A nanobody against the cytochrome b6-f iron-sulfur subunit

The surface covered by this nanobody was a patch of strands and flanking loops on the cytochrome b6-f complex iron-sulfur subunit from Erysipelotrichales. It mixed tyrosines and aliphatic side chains with lysines and arginines. All structures and binding outcomes here were computed, and none has experimental support.

Target sequence: MIKNRILATKELKLNCNQGKVIRYQGRLVAIYKDSQKRYFYFSPYCPHLKCVIEFNEKDQTWNCPCHGSIFDCYGHLVSGPSTKPLKRY

Starting nanobody: ELQLVESGGGLVQAGGSLTVSCAASGFTFSDYAMGWSRQAPGKERELVAGIFPGGVTFYADTVKGRFTISRDNAKNTLYLQMNSLKPEDTAMYYCARLIPDLSDSFVAVYWGQGTQVTVSG

Predicted structure:
């Protein structure tokens, strides 16, 4: 056995299958945690006109409140007016 | 077994440049946000740069414009190019895997011993 693990931790309390927009060092980040506890990171700015998206827990989608674009939990485009998926970080 | 191994540190004159590297193994490197932290004598460890899986980067104000974080997913390697080095950049530099937390920060998780960077003059 070879390594010390140094852990300065606070546990992130997203439940599995949840998304949240957080602010980090002046940047907004959309984060999704899937059922396998993997994290996915997106720009929270809708590709259409840059409105900040919101996560809908019921539908498991990212929704643009400005013009109604919908993206699945992994950022793929579901319906417009956006023509592009969420940008992955 | 998960490993992060830092290297490339050394002694450099003020105004000089240095690149430190981190070799990662034991996990799917390309899936994770990664970062560099540093700890100077008598100071707390400070995250100075981070990079998301898709390549978007962020920096602490103290290093912005001078340091560049990058990754080579084919080589499972994280880099920090440090330019215009100052004596106050003297520190042990640590590679970290980054986990989001509930506040406006990342939690950094360390496995390596770090690599010393010493800036003289």
């Amino acid at each position: 056995m070879i390594k010390n693990r140094i852990l300065a931790t606070k546990e992130l309390k997203l439940n599995c299958n949840q998304g949240k927009v957080i602010r980090y060092q002046g940047r907004l980040v959309a984060i999704y945690k899937d059922s396998q506890k993997r994290y996915f990171y997106f720009s929270p700015y809708c590709p259409h006109l840059k409105c900040v998206i919101e996560f809908n827990e019921k539908d498991q989608t990212w929704n643009c409140p400005c013009h109604g674009s919908i993206f699945d939990c992994y950022g793929h485009l579901v319906s417009g007016p956006s023509t592009k998926p969420l940008k992955r970080y | 077994e998960l490993q992060l191994v830092e290297s490339g540190g050394g002694l450099v004159q003020a105004g000089g440049s240095l690149t430190v590297s981190c070799a990662a193994s034991g996990f799917t490197f390309s899936d994770y946000a990664m970062g560099w932290s540093r700890q100077a004598p008598g100071k707390e460890r400070e995250l100075v740069a981070g990079i998301f899986p898709g390549g978007v980067t962020f920096y602490a104000d103290t290093v912005k414009g001078r340091f560049t974080i990058s990754r080579d997913n084919a080589k499972n390697t994280l880099y920090l190019q440090m330019n215009s080095l100052k004596p106050e950049d003297t520190a042990m530099y640590y590679c970290a895997r980054l986990i989001p937390d509930l506040s406006d920060s990342f939690v950094a998780v360390y496995w390596g011993q770090g690599t010393q960077v010493t800036v003289s003059g």

Numbering runs sequentially along each chain and follows no antibody scheme. Residues belong to the binder unless marked as the target's. Each step was compared with the parent sequence, the best design up to that point, and only improvements were carried forward.

Step 1 combined p.Val56Gly, p.Asp104Gly and p.Ser105Ile, and predicted target engagement was reduced relative to the parent sequence. In CDR2, Val56 had rested on target Tyr89. In CDR3, Asp104 had hydrogen-bonded to the backbone of target Arg23, and Ser105 had touched target Tyr24. Glycine removes side-chain contacts and loosens loops, but without a reliable pose the cause stayed uncertain.

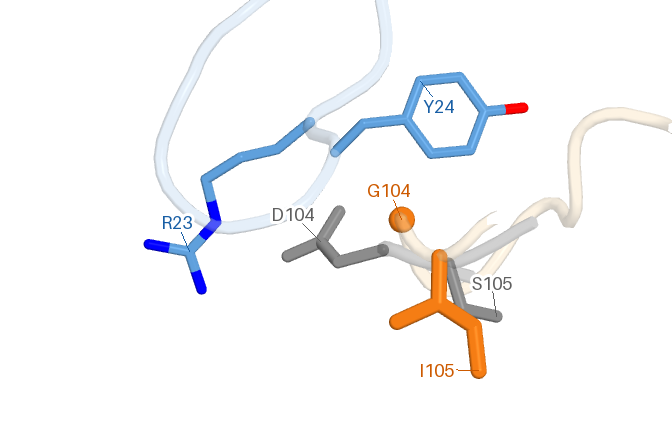
The edits p.Asp104Gly and p.Ser105Ile, with old side chains gray, new ones orange, and target Arg23 and Tyr24 blue. The close-ups each come from a single predicted structure, whose polar contacts are dashed; the description keeps to bonds found in a majority of the models.

In step 2, given p.Leu98Ile and p.Val107Glu, predicted binding stayed about level. Residue 98 went from grazing target Tyr41 to grazing target Tyr24, while Glu107 gave up valine's contacts with target Thr9 and Lys10. As the pose shifted, Phe58 reached target Gln25 and Phe106 left target Tyr41, so gains may have offset losses.

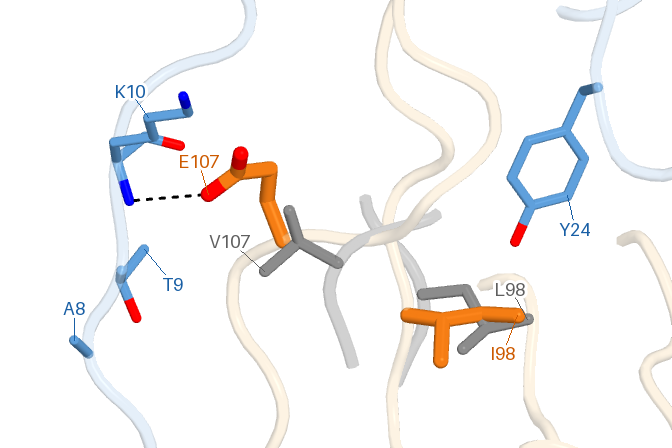
The edits p.Val107Glu and p.Leu98Ile, with target Thr9, Lys10 and Tyr24.

In step 3, with p.Tyr59Leu and p.Val107Tyr, the modelled interaction was reinforced. Residue 59 still only brushed target Gln25, while residue 107 moved from target Thr9 and Lys10 to target Ala8. The binder resettled, and Leu102 gained a backbone hydrogen bond with target Leu12, which may have helped. Both edits were kept.

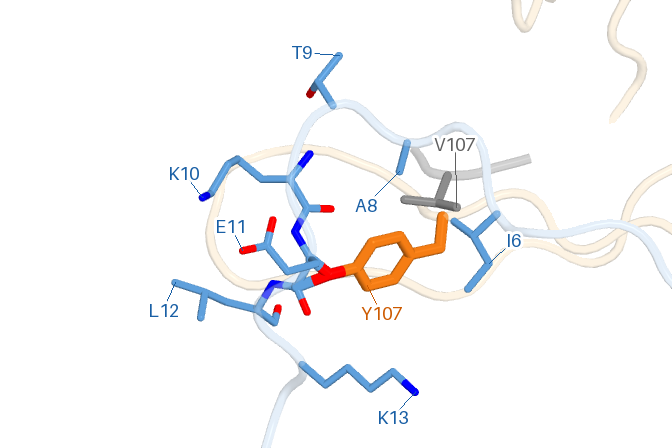
The edit p.Val107Tyr, with target Ala8, Thr9 and Lys10.

Step 4's binder, carrying p.Gly54Ile, p.Ser105Met and p.Tyr107Ile, was predicted to fall far short of the parent sequence. Gly54 had shared a backbone hydrogen bond with target Tyr89, Ser105 had skimmed target Ile22 and Tyr24, and Tyr107 had leaned on target Ala8. A beta-branched residue might strain the backbone at 54, but no dependable pose emerged to support this.

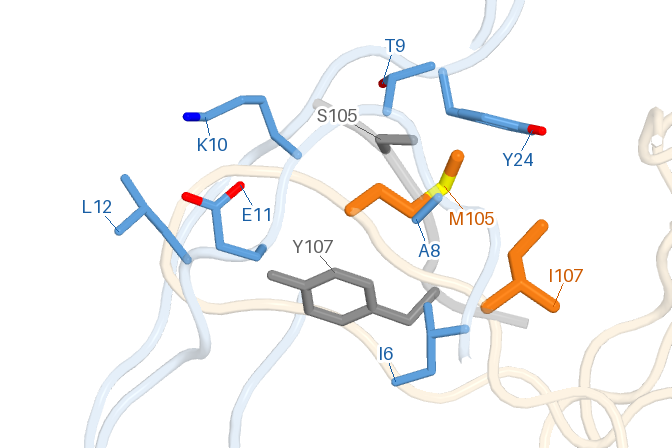
The edits p.Tyr107Ile and p.Ser105Met laid onto the earlier pose, with target Ala8 and Tyr24.

Step 5's p.Phe58Ile and p.Ser103Arg variant, set against the parent sequence, was a weaker predicted binder. Phe58 had lain against target Tyr24, and Ser103 had made no lasting contact. The variant could not be placed reliably. Losing the ring or adding positive charge near a basic surface could each have hurt.

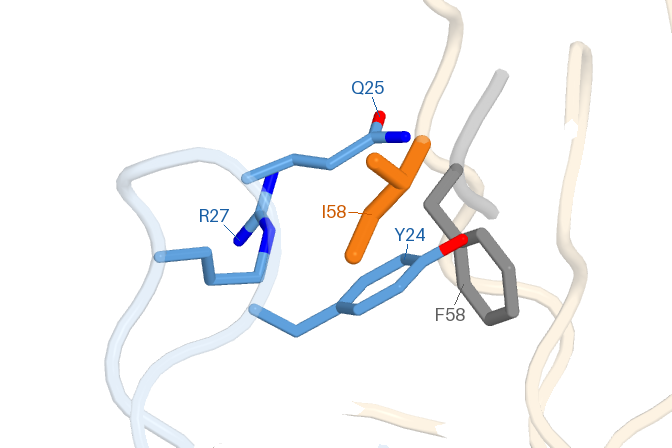
The edit p.Phe58Ile, with target Tyr24, Gln25 and Arg27.

Step 6 paired p.Phe58Ile with p.Ile99Met, and computed engagement was reduced. Ile58 still reached target Tyr24 and added target Gln25, but Met99 only grazed target Tyr39, where isoleucine had packed. Pro100 left target Tyr41, and Leu102 lost its backbone bond to target Leu12. Both Ile58 variants had now ranked lower, suggesting a preference for phenylalanine, although neither isolated the edit.

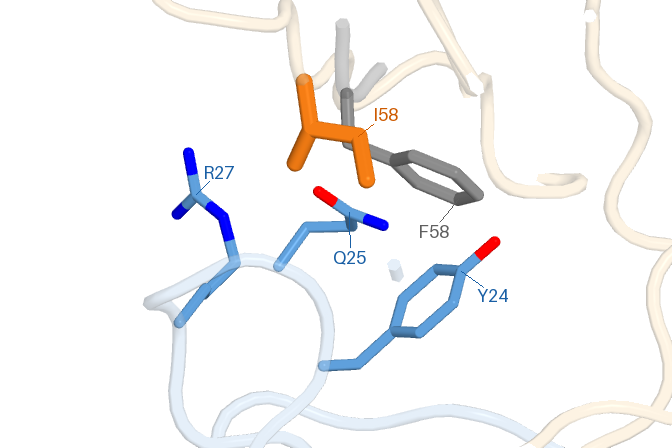
The edit p.Phe58Ile, with target Tyr24, Gln25 and Arg27.

In step 7, given p.Ala33Leu and p.Leu102Asp, predicted binding rose. In CDR1, Leu33 spanned target Tyr24 and Tyr41, where alanine had reached only the latter. Asp102 still touched target Leu12 but lost the backbone bond and the packing against target Lys13, Leu14 and Lys20. The shifted pose also brought Trp111 onto target Ile6 and drew Phe106 off both tyrosines. Better filling at 33 may have outweighed the losses, and both edits were kept.

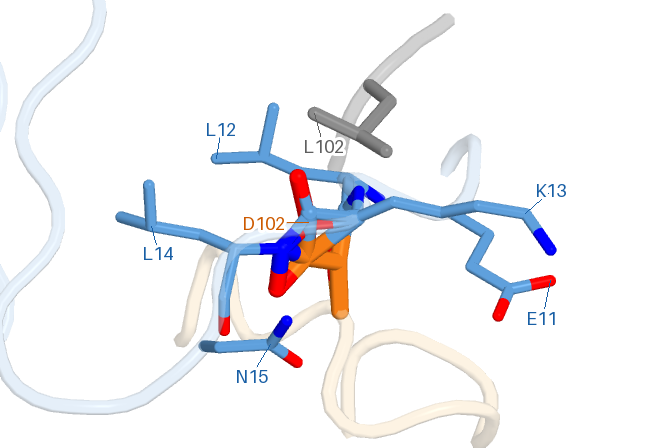
The edit p.Leu102Asp, with the old binder laid onto the new pose, and target Leu12, Lys13 and Leu14.

In step 8, with p.Val56Leu and p.Asp102Gly, the modelled interaction was undermined. Leu56 kept valine's partners, target Arg27 and Tyr89, but the pose moved and neighbouring Thr57 lost its backbone hydrogen bond to that arginine. Gly102 only skimmed target Leu12, where aspartate had packed. Either extra bulk at 56 or a looser CDR3 could have been responsible.

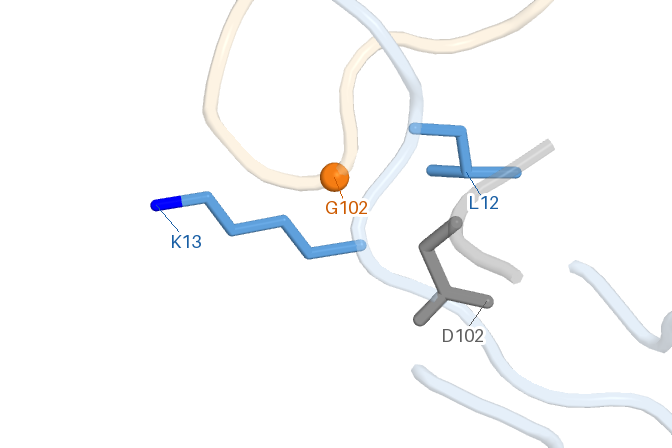
The edit p.Asp102Gly, with the old binder laid onto the new pose, and target Leu12 and Lys13.

Step 9's binder, carrying p.Phe52Tyr and p.Tyr110Trp, roughly matched the parent sequence in predicted binding. Tyr52 sat against target Val29, Tyr41 and Tyr89 just as phenylalanine had, so the site apparently had room for a hydroxyl. Residue 110 exchanged a hydrogen bond to target Arg5 for packing against it.

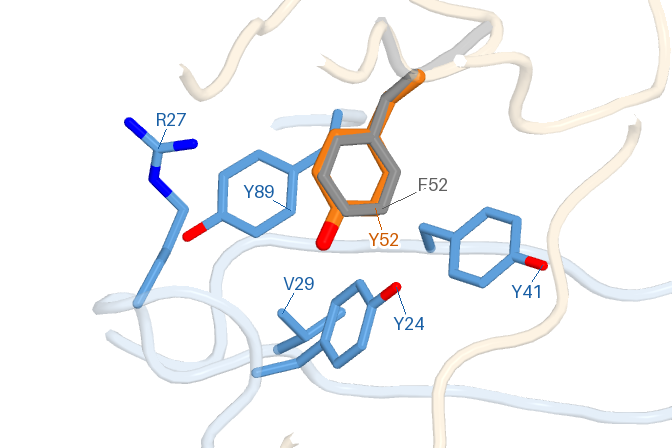
The edit p.Phe52Tyr, with target Val29, Tyr41 and Tyr89.

Step 10's p.Pro100Glu, p.Asp104Asn and p.Ser105Ile variant was predicted to be a far weaker binder than the parent sequence. Of the replaced residues, only Pro100 had held steady contacts, with target Ile31 and Tyr41. No trustworthy pose resulted, but a flexible, charged glutamate would plausibly suit that nonpolar patch poorly.

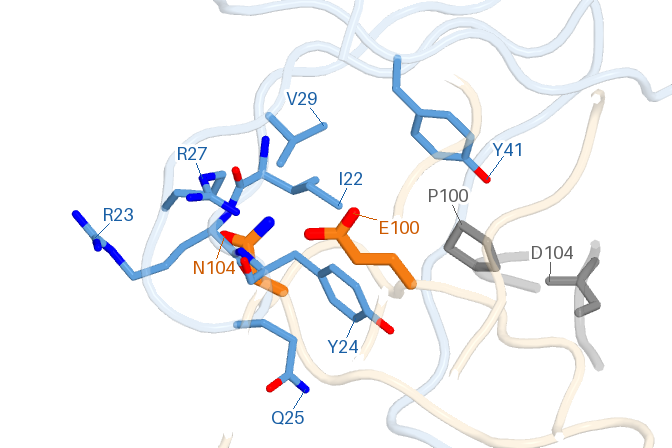
The edits p.Pro100Glu and p.Asp104Asn laid onto the earlier pose, with target Ile22, Tyr24 and Tyr41.

Step 11 introduced p.Phe52Trp and p.Tyr110Gln, and predicted engagement was sharply reduced. Phe52 had nestled among target Val29, Tyr41 and Tyr89, and Tyr110 had hydrogen-bonded to target Arg5. The variant's placement was uncertain. Tryptophan may have been too large for a site that accepted tyrosine, though the edit at 110 could also have contributed.

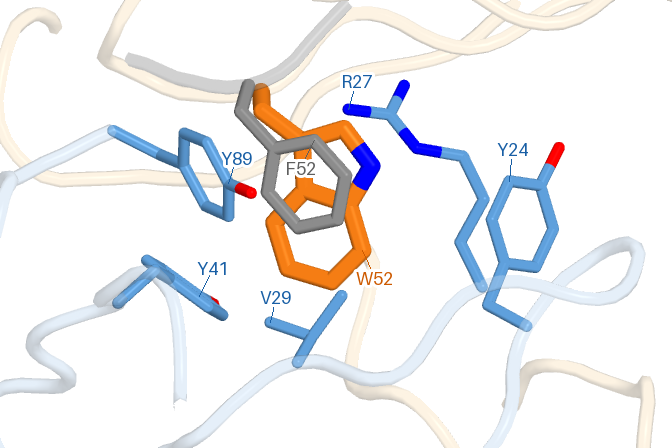
The edit p.Phe52Trp, with target Val29, Tyr41 and Tyr89.

In step 12, given p.Ser105Ile and p.Tyr107Val, computed binding stayed about level. Ile105 met target Tyr24, where serine had lacked a steady partner, while Val107 lost tyrosine's contact with target Lys10. The pose shifted, bringing Ile99 onto target Glu11 and giving Pro100 a backbone bond with target Leu12. New contacts alone thus did not ensure a better design.

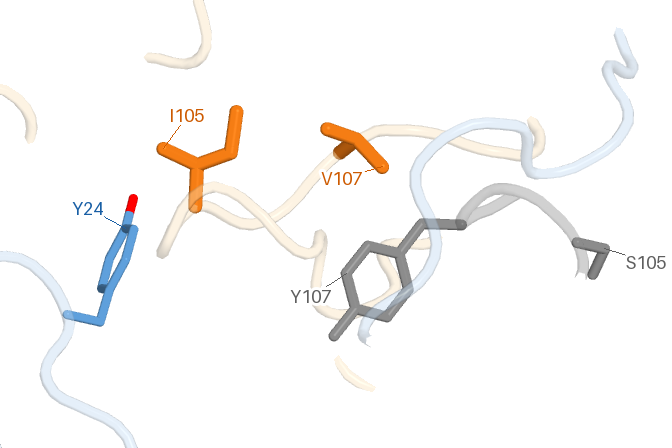
The edits p.Tyr107Val and p.Ser105Ile, with the old binder laid onto the new pose, and target Tyr24.

In step 13, with p.Ser105His and p.Ala108Tyr, the predicted interaction was weakened. Residue 105 had no stable contact before or after, Tyr108 newly brushed target Ile6 and Ala8, and Asp104 gained contact with target Tyr24. These small changes did not explain the decline.

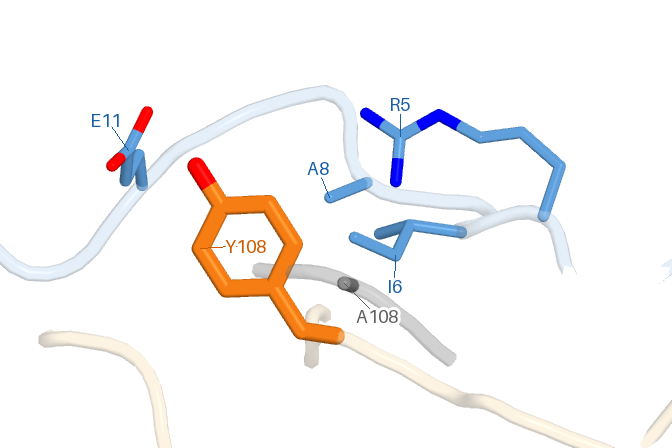
The edit p.Ala108Tyr, with target Ile6 and Ala8.

Step 14's binder, carrying p.Val56Asn and p.Pro100Tyr, was predicted to underperform the parent sequence by a wide margin. Asn56 stayed on target Tyr89 and replaced packing against target Arg27 with a hydrogen bond. Tyr100 kept target Ile31 and added target Leu14, Ile22 and Tyr39, but left target Tyr41. The broader contacts did not account for the result. Losing proline's rigidity or burying a polar amide may have been costly.

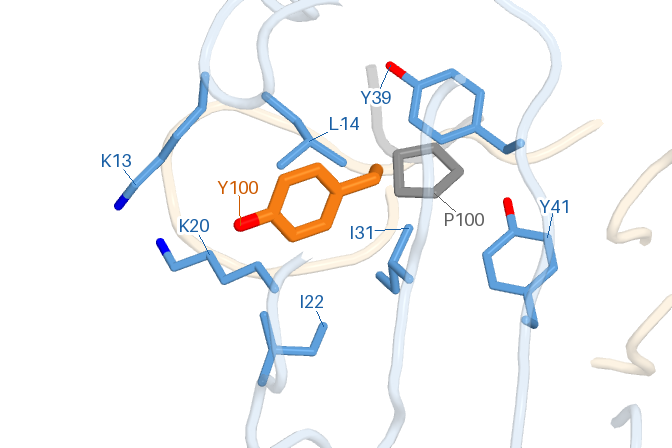
The edit p.Pro100Tyr, with target Leu14, Ile22, Ile31, Tyr39 and Tyr41.

Step 15's p.Ile99Leu and p.Tyr107Val variant, set against the parent sequence, was a stronger predicted binder. Leu99 stayed on target Tyr39, now joined by Pro100, while Val107 let go of target Lys10. Asp104 gained a salt bridge with target Lys20 and packed against target Ile22. Since Val107 had also appeared in the neutral step 12, leucine's different branching may have seated the loop better, though this was not tested alone. Both edits were kept.

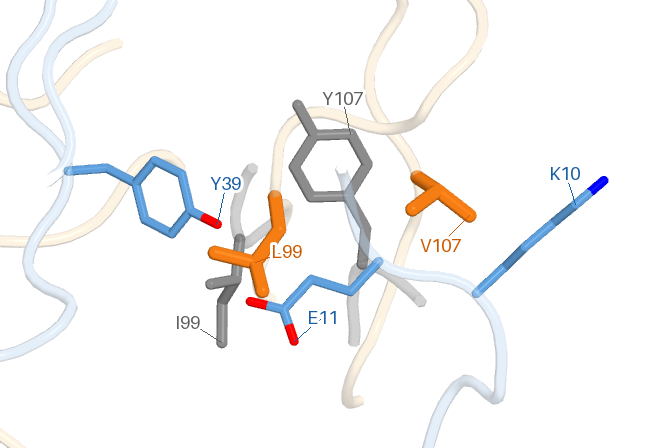
The edits p.Tyr107Val and p.Ile99Leu, with the old binder laid onto the new pose, and target Lys10 and Tyr39.

Step 16 combined p.Val56Gly and p.Asp102Gly, and modelled engagement was greatly reduced. Val56 had pressed on target Tyr89 and Asp102 on target Lys13, whereas the glycines scarcely reached either. Lost packing and added flexibility were likely causes, consistent with the declines in steps 1 and 8, which each included one of these edits.

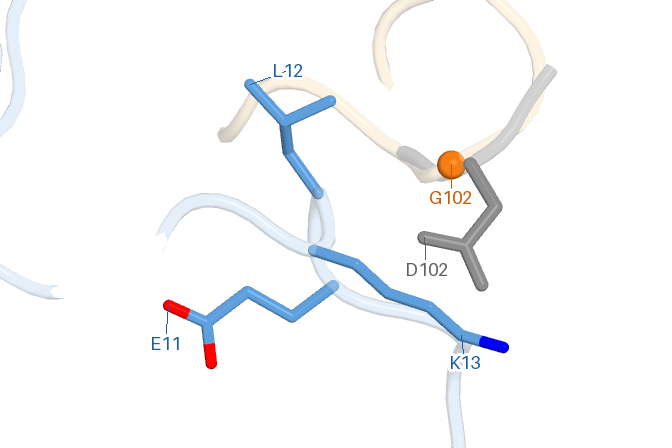
The edit p.Asp102Gly, with target Glu11, Leu12 and Lys13.

In step 17, given p.Leu33Ile, p.Gly54Tyr and p.Val109Asp, predicted binding rose. Ile33 stayed on target Tyr41, and residue 109 went from grazing target Ile6 to grazing target Arg5. Tyr54 preserved the backbone bond to target Tyr89 while adding packing against target Arg88 and Tyr89. Val56 also regained target Arg27, and Asp102 regained target Leu12. The new ring was a plausible but unproven source of the gain, and all three edits were kept.

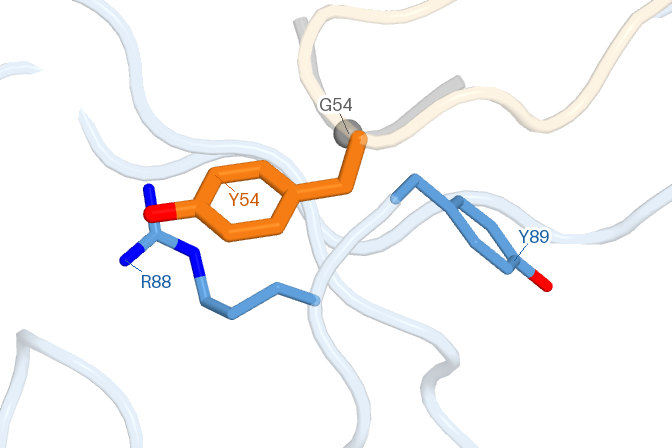
The edit p.Gly54Tyr, with target Arg88 and Tyr89.

In step 18, with p.Ile33Glu and p.Asp109Pro, the computed interaction was undermined. Glu33 left target Tyr41 to hydrogen-bond with target Tyr24, and Pro109 only brushed target Ile6 and Leu7. In the altered pose, Asp102 gained a salt bridge with target Lys20 but left target Leu12, while Val56 lost target Arg27 and Pro100 lost target Tyr39. The new polar bonds apparently did not repay the lost packing.

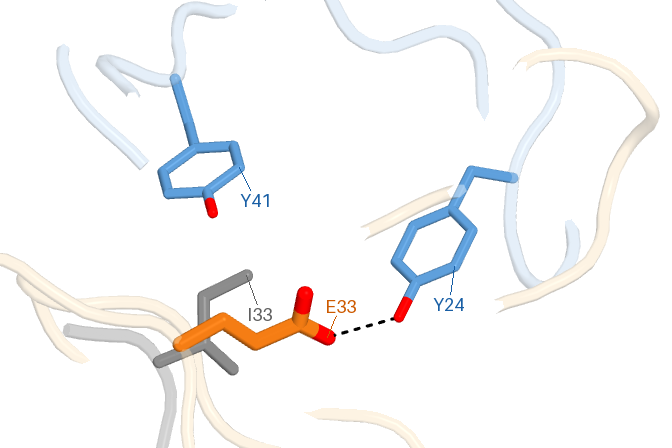
The edit p.Ile33Glu, with target Tyr24 and Tyr41.

Step 19's binder, carrying p.Phe58Tyr and p.Asp104Gly, underperformed the parent sequence in predicted binding. Residue 58 slid from target Tyr24 to target Gln25, and Gly104 forfeited the salt bridge with target Lys20 and the packing against target Ile22. The pose moved and new backbone bonds linked Gly104 to target Gln25 and Pro100 to target Leu12, seemingly without making up the difference.

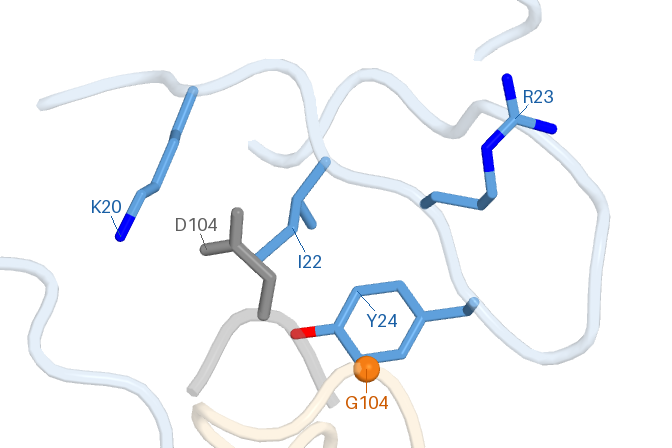
The edit p.Asp104Gly, with target Lys20 and Ile22.

The best design overall came from step 17. It had a confidently modelled interface and was predicted to bind far better than the start, from which it differed by p.Ala33Ile, p.Gly54Tyr, p.Tyr59Leu, p.Ile99Leu, p.Leu102Asp and p.Val109Asp. Position 107 had returned to valine.

Final nanobody: ELQLVESGGGLVQAGGSLTVSCAASGFTFSDYIMGWSRQAPGKERELVAGIFPYGVTFLADTVKGRFTISRDNAKNTLYLQMNSLKPEDTAMYYCARLLPDDSDSFVADYWGQGTQVTVSG

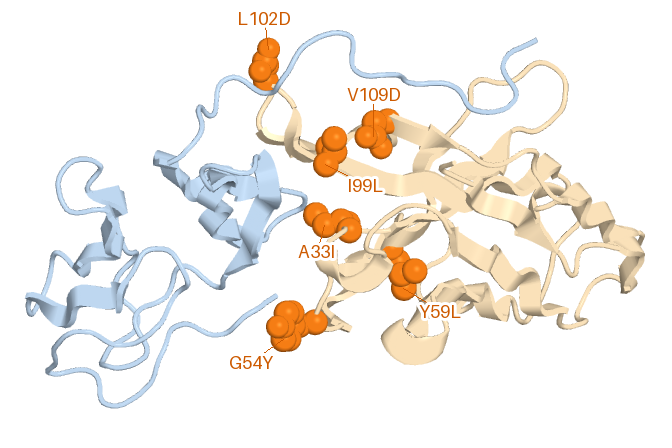
The whole final complex, with the target pale blue, the binder pale orange and side chains that differ from the start as orange spheres.

Because edits always came in groups, the preferences at single positions remained inferences. The predictions favored covering the target's tyrosines with well-fitted, largely nonpolar side chains. In CDR1 and CDR2, that meant leucine or isoleucine at 33 against target Tyr41, phenylalanine or tyrosine at 52 among target Val29, Tyr41 and Tyr89, tyrosine at 54 and valine at 56 around target Tyr89, and phenylalanine at 58 on target Tyr24.

In CDR3, they favored leucine at 99 on target Tyr39, proline at 100 over target Ile31, and aspartates at 102 and 104 near target Lys13 and Lys20, respectively. Phe106, never edited, covered target Ile22, Tyr24, Ile31 and Tyr41 in the final model, while position 107 tolerated varied side chains. The predictions disfavored designs with glycine at 56, 102 or 104, glutamate at 33, tryptophan at 52, isoleucine at 54 or 58, or glutamate or tyrosine in place of Pro100.